Q: A phenylalanine sits almost at the tip of the target's chain, with a helix and a strand of an 80-residue minibinder resting against it. The target is a probable chorismate pyruvate-lyase from Paraglaciecola.

Target sequence: MFTIPSPCLKNWLLDTGSLTERLQSQCTSFHLTLVGQRQAQITLEEFRRVSAPNQELNLEEWQVREVLLWGDNQPWVFARSILPQRLCESDFVNLNTKPLGQLIFNDERFKRMPFELTHMSPSKDFLEKLHIESEMKLWGRRSAFTFEDLQMTVSEVFLPNSPAYQEMK

Starting binder: SREERMDRAAEEIARLAREMGSPEARNGVYLLPFWLRELPNGEVVASVSIEEDGRPKTVKVTGRNLEEALRKLLEWLRSQ

The predicted pose of the binder on its target:
């Protein structure tokens, strides 16, 4: 069932601040797990979000990073980042141990585009991969970032136990 | 109600996009990936990716508000 996000939920979805820091403020224990990071072919839709206008099609030189963000030992956010390989090869970015949102927020060279939102029924593969039993529809957001002449995206799915779904009013 | 109409439209958009080969469904992250963006003037852009002739295609529509954007996107999909 599609619904309009409540004011509380919309505040989470459109918050341009550090999601990591906000999640940390909502729990006693916070941690990140790396689901995977590898060079992979991306979709054409994803390419259109990370490429410059009129850039020649290239689906294969992208680093795909997927992480879970955990609050109080519950998975709260699944994040998928699509990064140009050149950004991952630079000495600038050490992605092995840091949340990408923290790096982006602390470096003014990164510029964020407006969020796009989705409200989705997660696939069976997604639920199984993340060991989620709930069948509720989930909210996701994505944004593009630029760094110098490079573009990247981050997509975040707010998982069922996320504080974003808890009523504040 | 208005909310019920938007629910039905969103569910039908998602169903049609899946039938038309939405690339986001193949991604394993999203089951039914249509996307929404609110513009500063209150207009809403709704978009979905489908497959046409073996290639991904992105369809974008703009409405005065969320309900109109969903209606336009659904109408486009139904016309195919």
């Amino acid at each position: 069932m599609f619904t309009i996000p409540s004011p509380c939920l919309k505040n989470w979805l459109l918050d341009t601040g550090s999601l990591t820091e906000r999640l940390q403020s909502q729990c006693t224990s916070f941690h990140l797990t790396l689901v995977g990071q590898r060079q992979a072919q991306i979709t054409l839709e994803e390419f259109r979000r990370v490429s410059a206008p009129n850039q020649e099609l290239n689906l294969e030189e992208w680093q795909v990073r997927e992480v879970l963000l955990w609050g109080d030992n519950q998975p709260w956010v699944f994040a998928r980042s699509i990064l140009p390989q050149r950004l991952c090869e630079s000495d600038f970015v050490n992605l092995n141990t840091k949340p990408l949102g923290q790096l982006i927020f602390n470096d003014e060279r990164f510029k964020r585009m407006p969020f796009e939102l989705t409200h989705m029924s997660p696939s069976k593969d997604f639920l199984e991969k993340l060991h989620i039993e709930s069948e509720m529809k989930l909210w996701g957001r994505r944004s593009a970032f630029t760094f110098e002449d490079l573009q990247m995206t981050v997509s975040e799915v707010f998982l069922p136990n996320s504080p974003a779904y808890q009523e504040m009013k | 109600s208005r909310e019920e109409r938007m629910d039905r439209a969103a569910e039908e958009i998602a169903r049609l996009a899946r039938e038309m080969g939405s690339p986001e469904a193949r991604n394993g992250v999203y089951l039914l990936p249509f996307w929404l963006r609110e513009l500063p003037n209150g207009e809403v852009v709704a978009s979905v990716s489908i497959e046409e002739d073996g290639r991904p295609k992105t369809v974008k529509v703009t409405g005065r508000n969320l309900e109109e954007a969903l209606r336009k996107l659904l109408e486009w999909l139904r016309s195919q």

How do the two fit together?

A: Every structure and every effect on binding described here is predicted by computation, not measured. That phenylalanine is target F2, and binder D7, A10, L36 and L66 gather around it. The binder's first strand also pairs with a target strand: L36 makes a backbone hydrogen bond with target L117, and the backbone of F34, in the preceding loop, bonds to target T118. Between them, binder W35 lies across target E116, L117, T118, R141 and R142.

Q: What does L32A do, in the loop before the binder's first strand?

A: The design ranks far better and becomes the running best. Leucine only grazes target T118, M120 and S121, whereas alanine settles against T118 and M120. Binder R37 also gains contact with target P114. A lone methyl group probably lets the loop sit close to the target strand, where a longer side chain fits awkwardly.

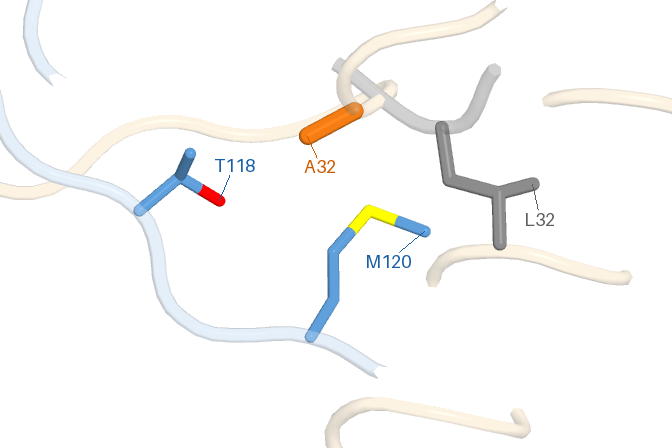
L32A beside target T118 and M120, with the old side chain gray, the new one orange and target residues blue. These views use one predicted model apiece and draw its polar contacts as dashes; the description keeps to bonds found in a majority of the models.

Q: With A32 carried forward, what about R2N in the first helix?

A: It ranks about the same, so R2 stays. Neither side chain keeps a contact with the target. Elsewhere, binder E24 gains a salt bridge to target R49 and binder M6 leaves target I4, with no clear net effect.

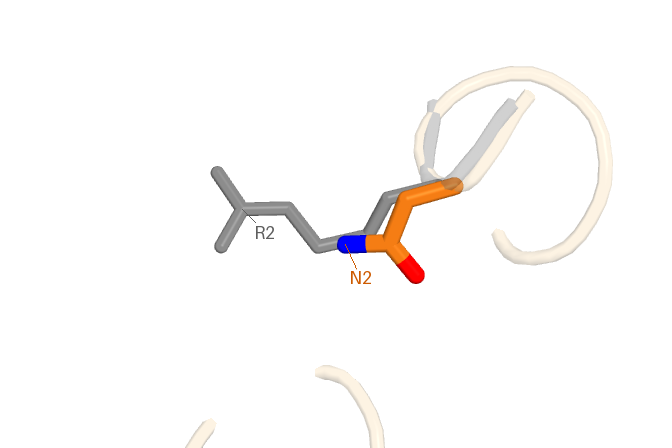
R2N, with no target residue near enough to draw.

Q: And K60R, in the third strand?

A: The ranking hardly moves, and the substitution is not kept. In this background, neither lysine nor arginine engages the target steadily. Binder F34 picks up target M120 as binder Y30 loses it, and binder M6 and L66 lose target I4.

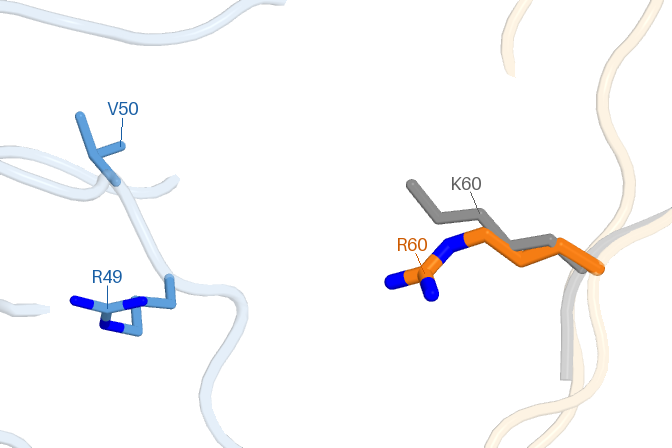
K60R with target R49 and V50.

Q: How does W35L fare in the first strand?

A: It ranks far worse than the running best. Tryptophan spans target E116 to T118 and reaches R141 and R142 on another strand. With leucine, no reliable pose emerges, so there are no new contacts to compare. The broad indole ring likely covers the nonpolar stems of these mostly polar residues in a way leucine cannot.

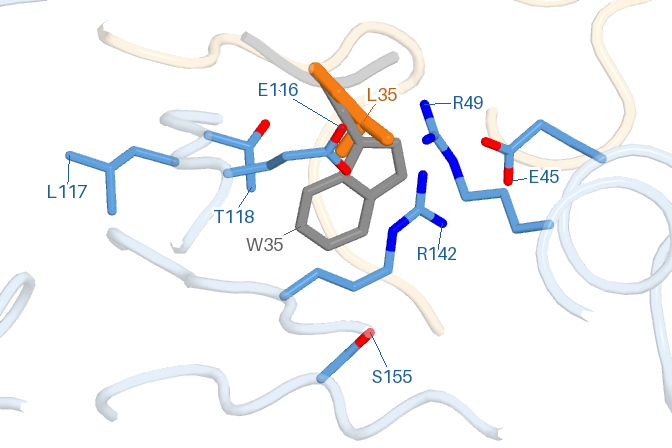
W35L with target residues including E116, L117, T118 and R142.

Q: What happens with R2A, back in the first helix?

A: This design ranks about level with the running best, which stays. Alanine, like arginine, has no lasting target contact, though binder L31 gains target P122 and binder A32 loses target T118. Together with R2N, this suggests the position matters little to the interface.

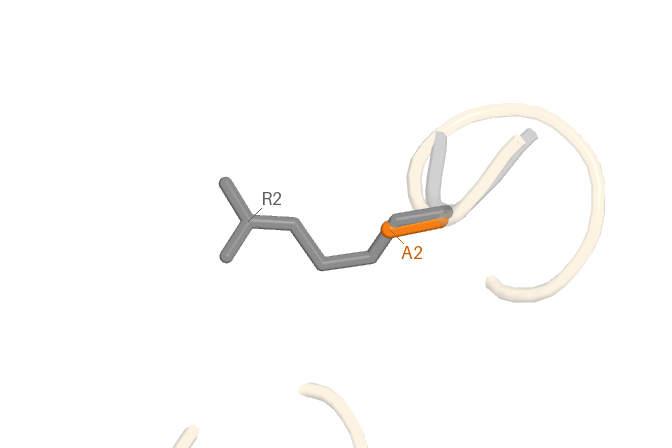
R2A, with no target residue within drawing distance.

Q: What about A32M in the loop?

A: It ranks worse. Alanine rests on target T118 and M120; methionine keeps T118 but reaches G140 and V157 in place of M120. The pose shifts, separating binder Y30 from target M120 and binder M6 and L66 from target I4. Making room for the longer chain appears to cost more than its new contacts return.

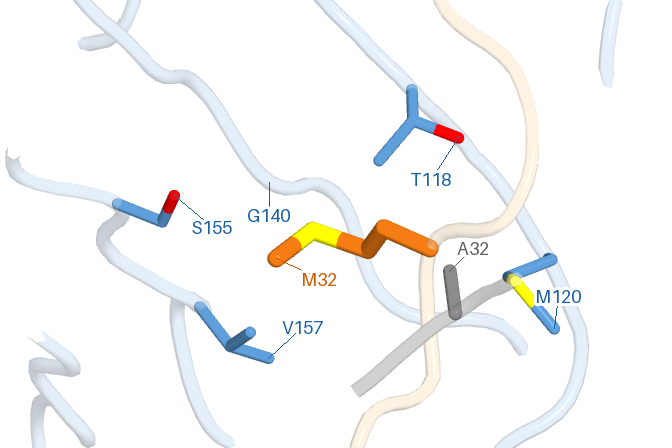
A32M with target T118, M120, G140, S155 and V157.

Q: And V29S, earlier in that loop?

A: The design ranks worse than the running best. Valine lies against the ring of target F78, while serine finds no steady partner. Binder M6 and Y30 also lose target I4 and M120, respectively. A small hydroxyl side chain is plausibly a poor replacement for valine's methyl groups on an aromatic surface.

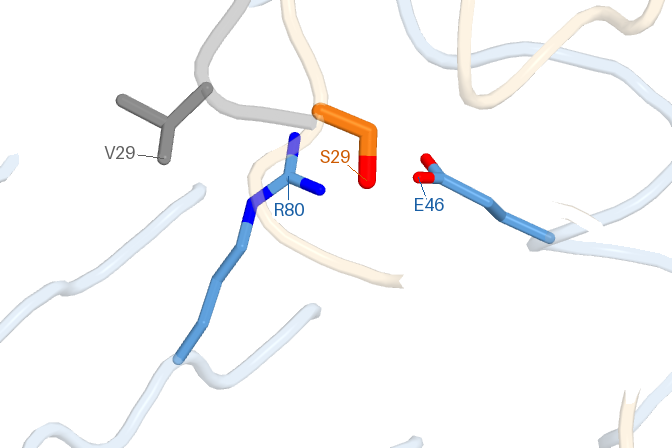
V29S with target E46 and R80.

Q: R26E reverses a charge in the second helix. How does it rank?

A: About the same, and it is not carried forward. Neither residue holds a target contact. The pose does move: binder L70 meets target F2, and binder E24 loses its salt bridge to target R142. Those changes may offset each other, or both may be minor.

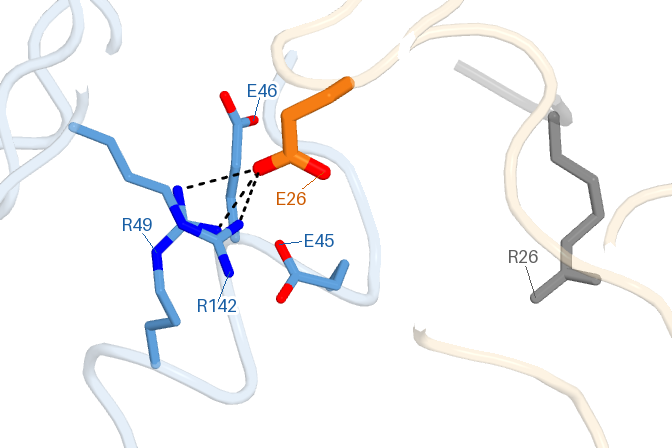
R26E with target E45, E46, R49 and R142.

Q: What comes of P23T in the same helix?

A: The rank is essentially unchanged, so proline stays. Neither it nor threonine touches the target consistently. Binder Y30 loses target M120 and binder R37 loses target P114, a sign that some contacts can go without an evident penalty.

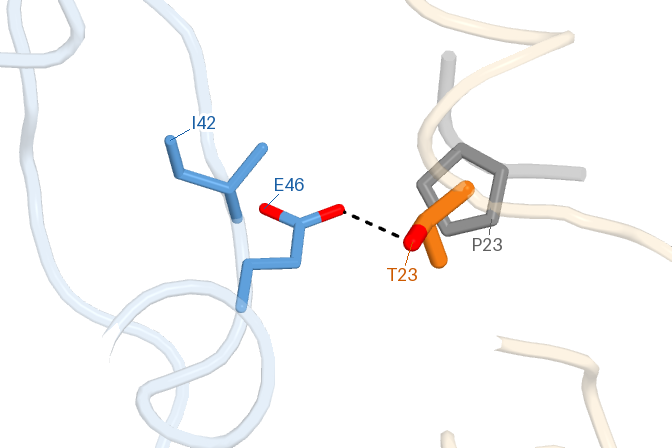
P23T with target I42 and E46.

Q: How does the loop take V29N?

A: This one ranks worse. Valine's contact with target F78 gives way to asparagine merely brushing target S123 and D125. Asparagine is nearer valine in size than serine is, so the two results together point to hydrophobic character as the useful property here.

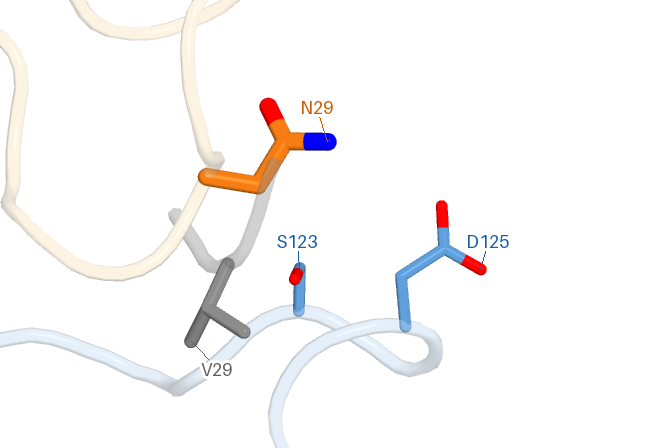
V29N with target S123 and D125.

Q: What does A32T give?

A: A design that ranks worse. Threonine keeps alanine's contacts with target T118 and M120 and even adds a hydrogen bond to T118, but binder Y30 loses target M120 and binder L66 loses target I4. A new hydrogen bond need not be a gain, since both partners must give up water to form it. With leucine, methionine and threonine all below alanine, limited room is the simplest inference.

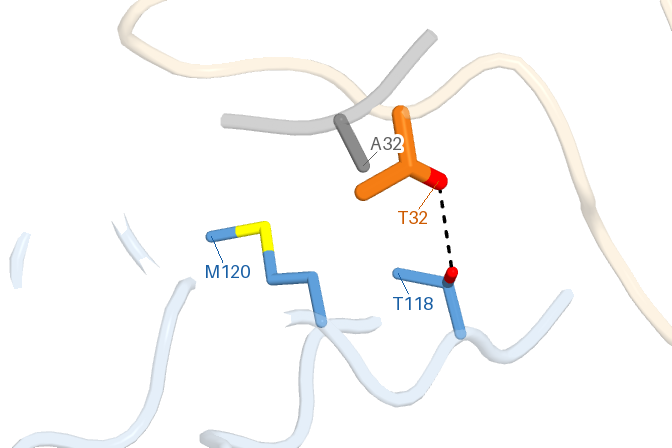
A32T with target T118 and M120.

Q: And R37Y, on the first strand?

A: Tyrosine ranks worse than arginine. Arginine lies along target P114 and E116, while tyrosine keeps only E116. The binder shifts, bringing its L70 onto target F2. A flexible, positive side chain may suit the neighborhood of a glutamate better than a rigid ring, although no salt bridge is predicted there.

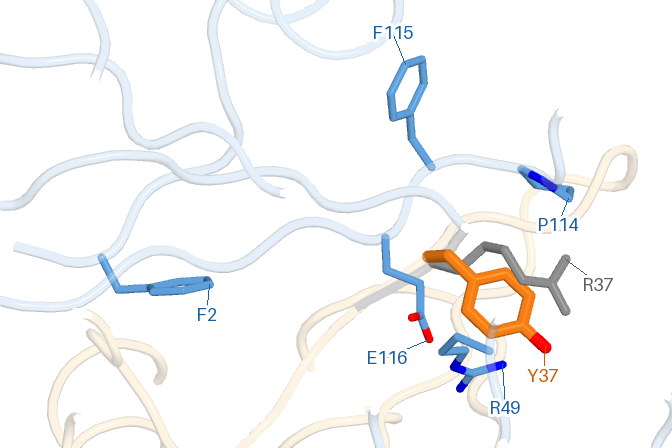
R37Y with target F2, R49, P114, F115 and E116.

Q: What about F34I, where the loop meets the first strand?

A: It ranks better, making L32A+F34I the running best. Isoleucine preserves phenylalanine's backbone hydrogen bond to target T118 and adds packing against target F2 and M120. The pose adjusts: binder V29 gains a backbone hydrogen bond with target S123 and contact with target V157, and binder Y30 meets target T118. Binder M6 and A32 give up target I4 and T118, respectively. The compact, branched side chain seems to fit between two hydrophobic partners and let the loop seat more fully.

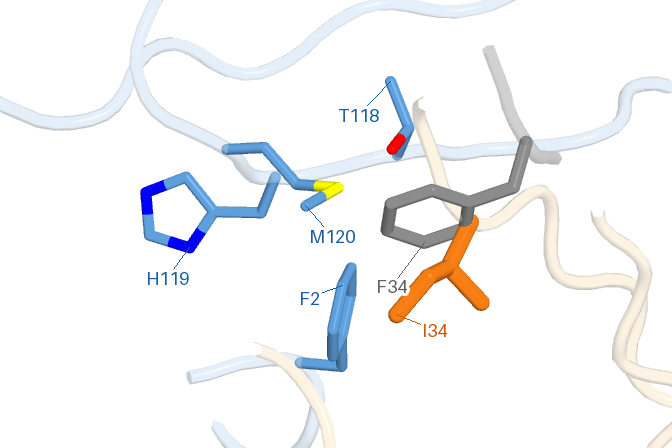
F34I with target F2, T118, H119 and M120.

Q: On that background, what does W35D do in the first strand?

A: The design ranks far worse. Tryptophan's contacts with target E116, L117, T118, R141 and R142 give way to a complex too uncertain to interpret. Aspartate might seem a natural partner for two arginines, but as with leucine, losing the large flat ring is the likely problem.

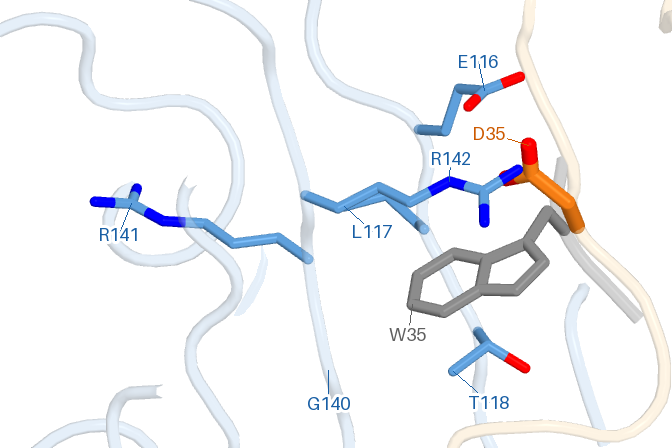
W35D with target E116, L117, T118, G140, R141 and R142.

Q: And T58K, in the third strand?

A: It ranks on a par with the running best and is not kept. Threonine only skims target E45 in this background. Lysine forms a salt bridge with target E116 but also approaches the positive target R49 and R142, so attraction and repulsion may cancel. Binder P56 gains contact with target L44 and a backbone hydrogen bond to target R48, without evident benefit.

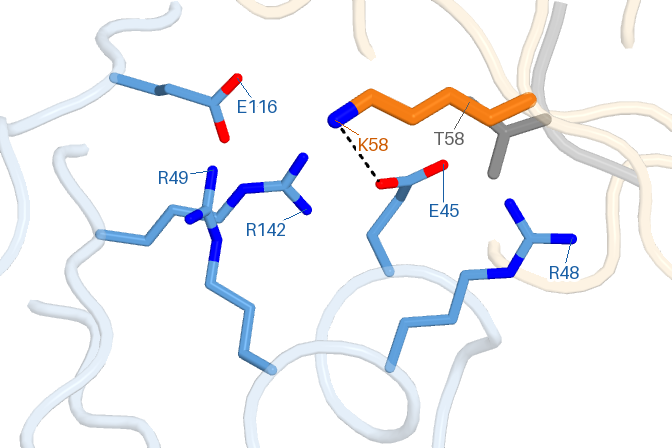
T58K with target E45, R48, R49, E116 and R142.

Q: Which design is best overall?

A: L32A+F34I, which ranks far better than the start and has a confidently predicted interface.

Its sequence: SREERMDRAAEEIARLAREMGSPEARNGVYLAPIWLRELPNGEVVASVSIEEDGRPKTVKVTGRNLEEALRKLLEWLRSQ

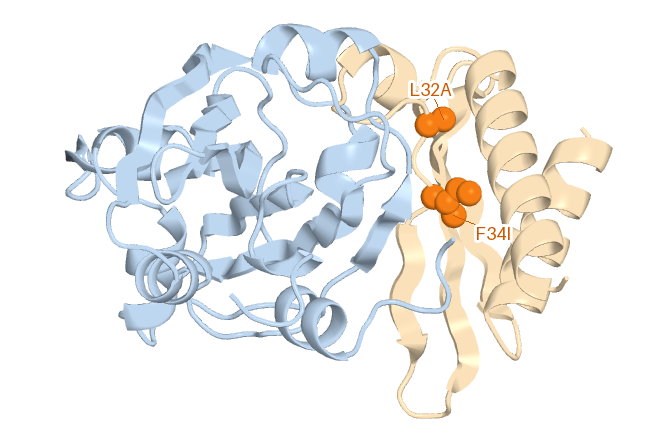
The whole complex, with the target pale blue, the binder pale orange and the side chains from L32A+F34I as orange spheres.

Q: What does this target want from a binder?

A: The predictions favor a strand and loop fitted closely along target E116 to S123, with backbone hydrogen bonds from binder L36, I34 and V29 to target L117, T118 and S123, respectively.

Among the binder's side chains, they favor tryptophan at 35 to span the two target strands, a small alanine at 32 beside target M120, and isoleucine at 34 against target F2 and M120. Position 29 suits a hydrophobic valine, which meets target F78, F126 and V157, and position 37 suits arginine beside target P114. Binder Y30, L36 and L66 also pack into the modelled interface, though no substitution tests them.

The changes to avoid are leucine or aspartate at 35, added bulk at 32, polar residues at 29 and tyrosine at 37. The substitutions at binder positions 2, 23, 26, 58 and 60 make little difference, so the predictions favor attention to shape and hydrophobic fit at the center over changes of charge around the edge.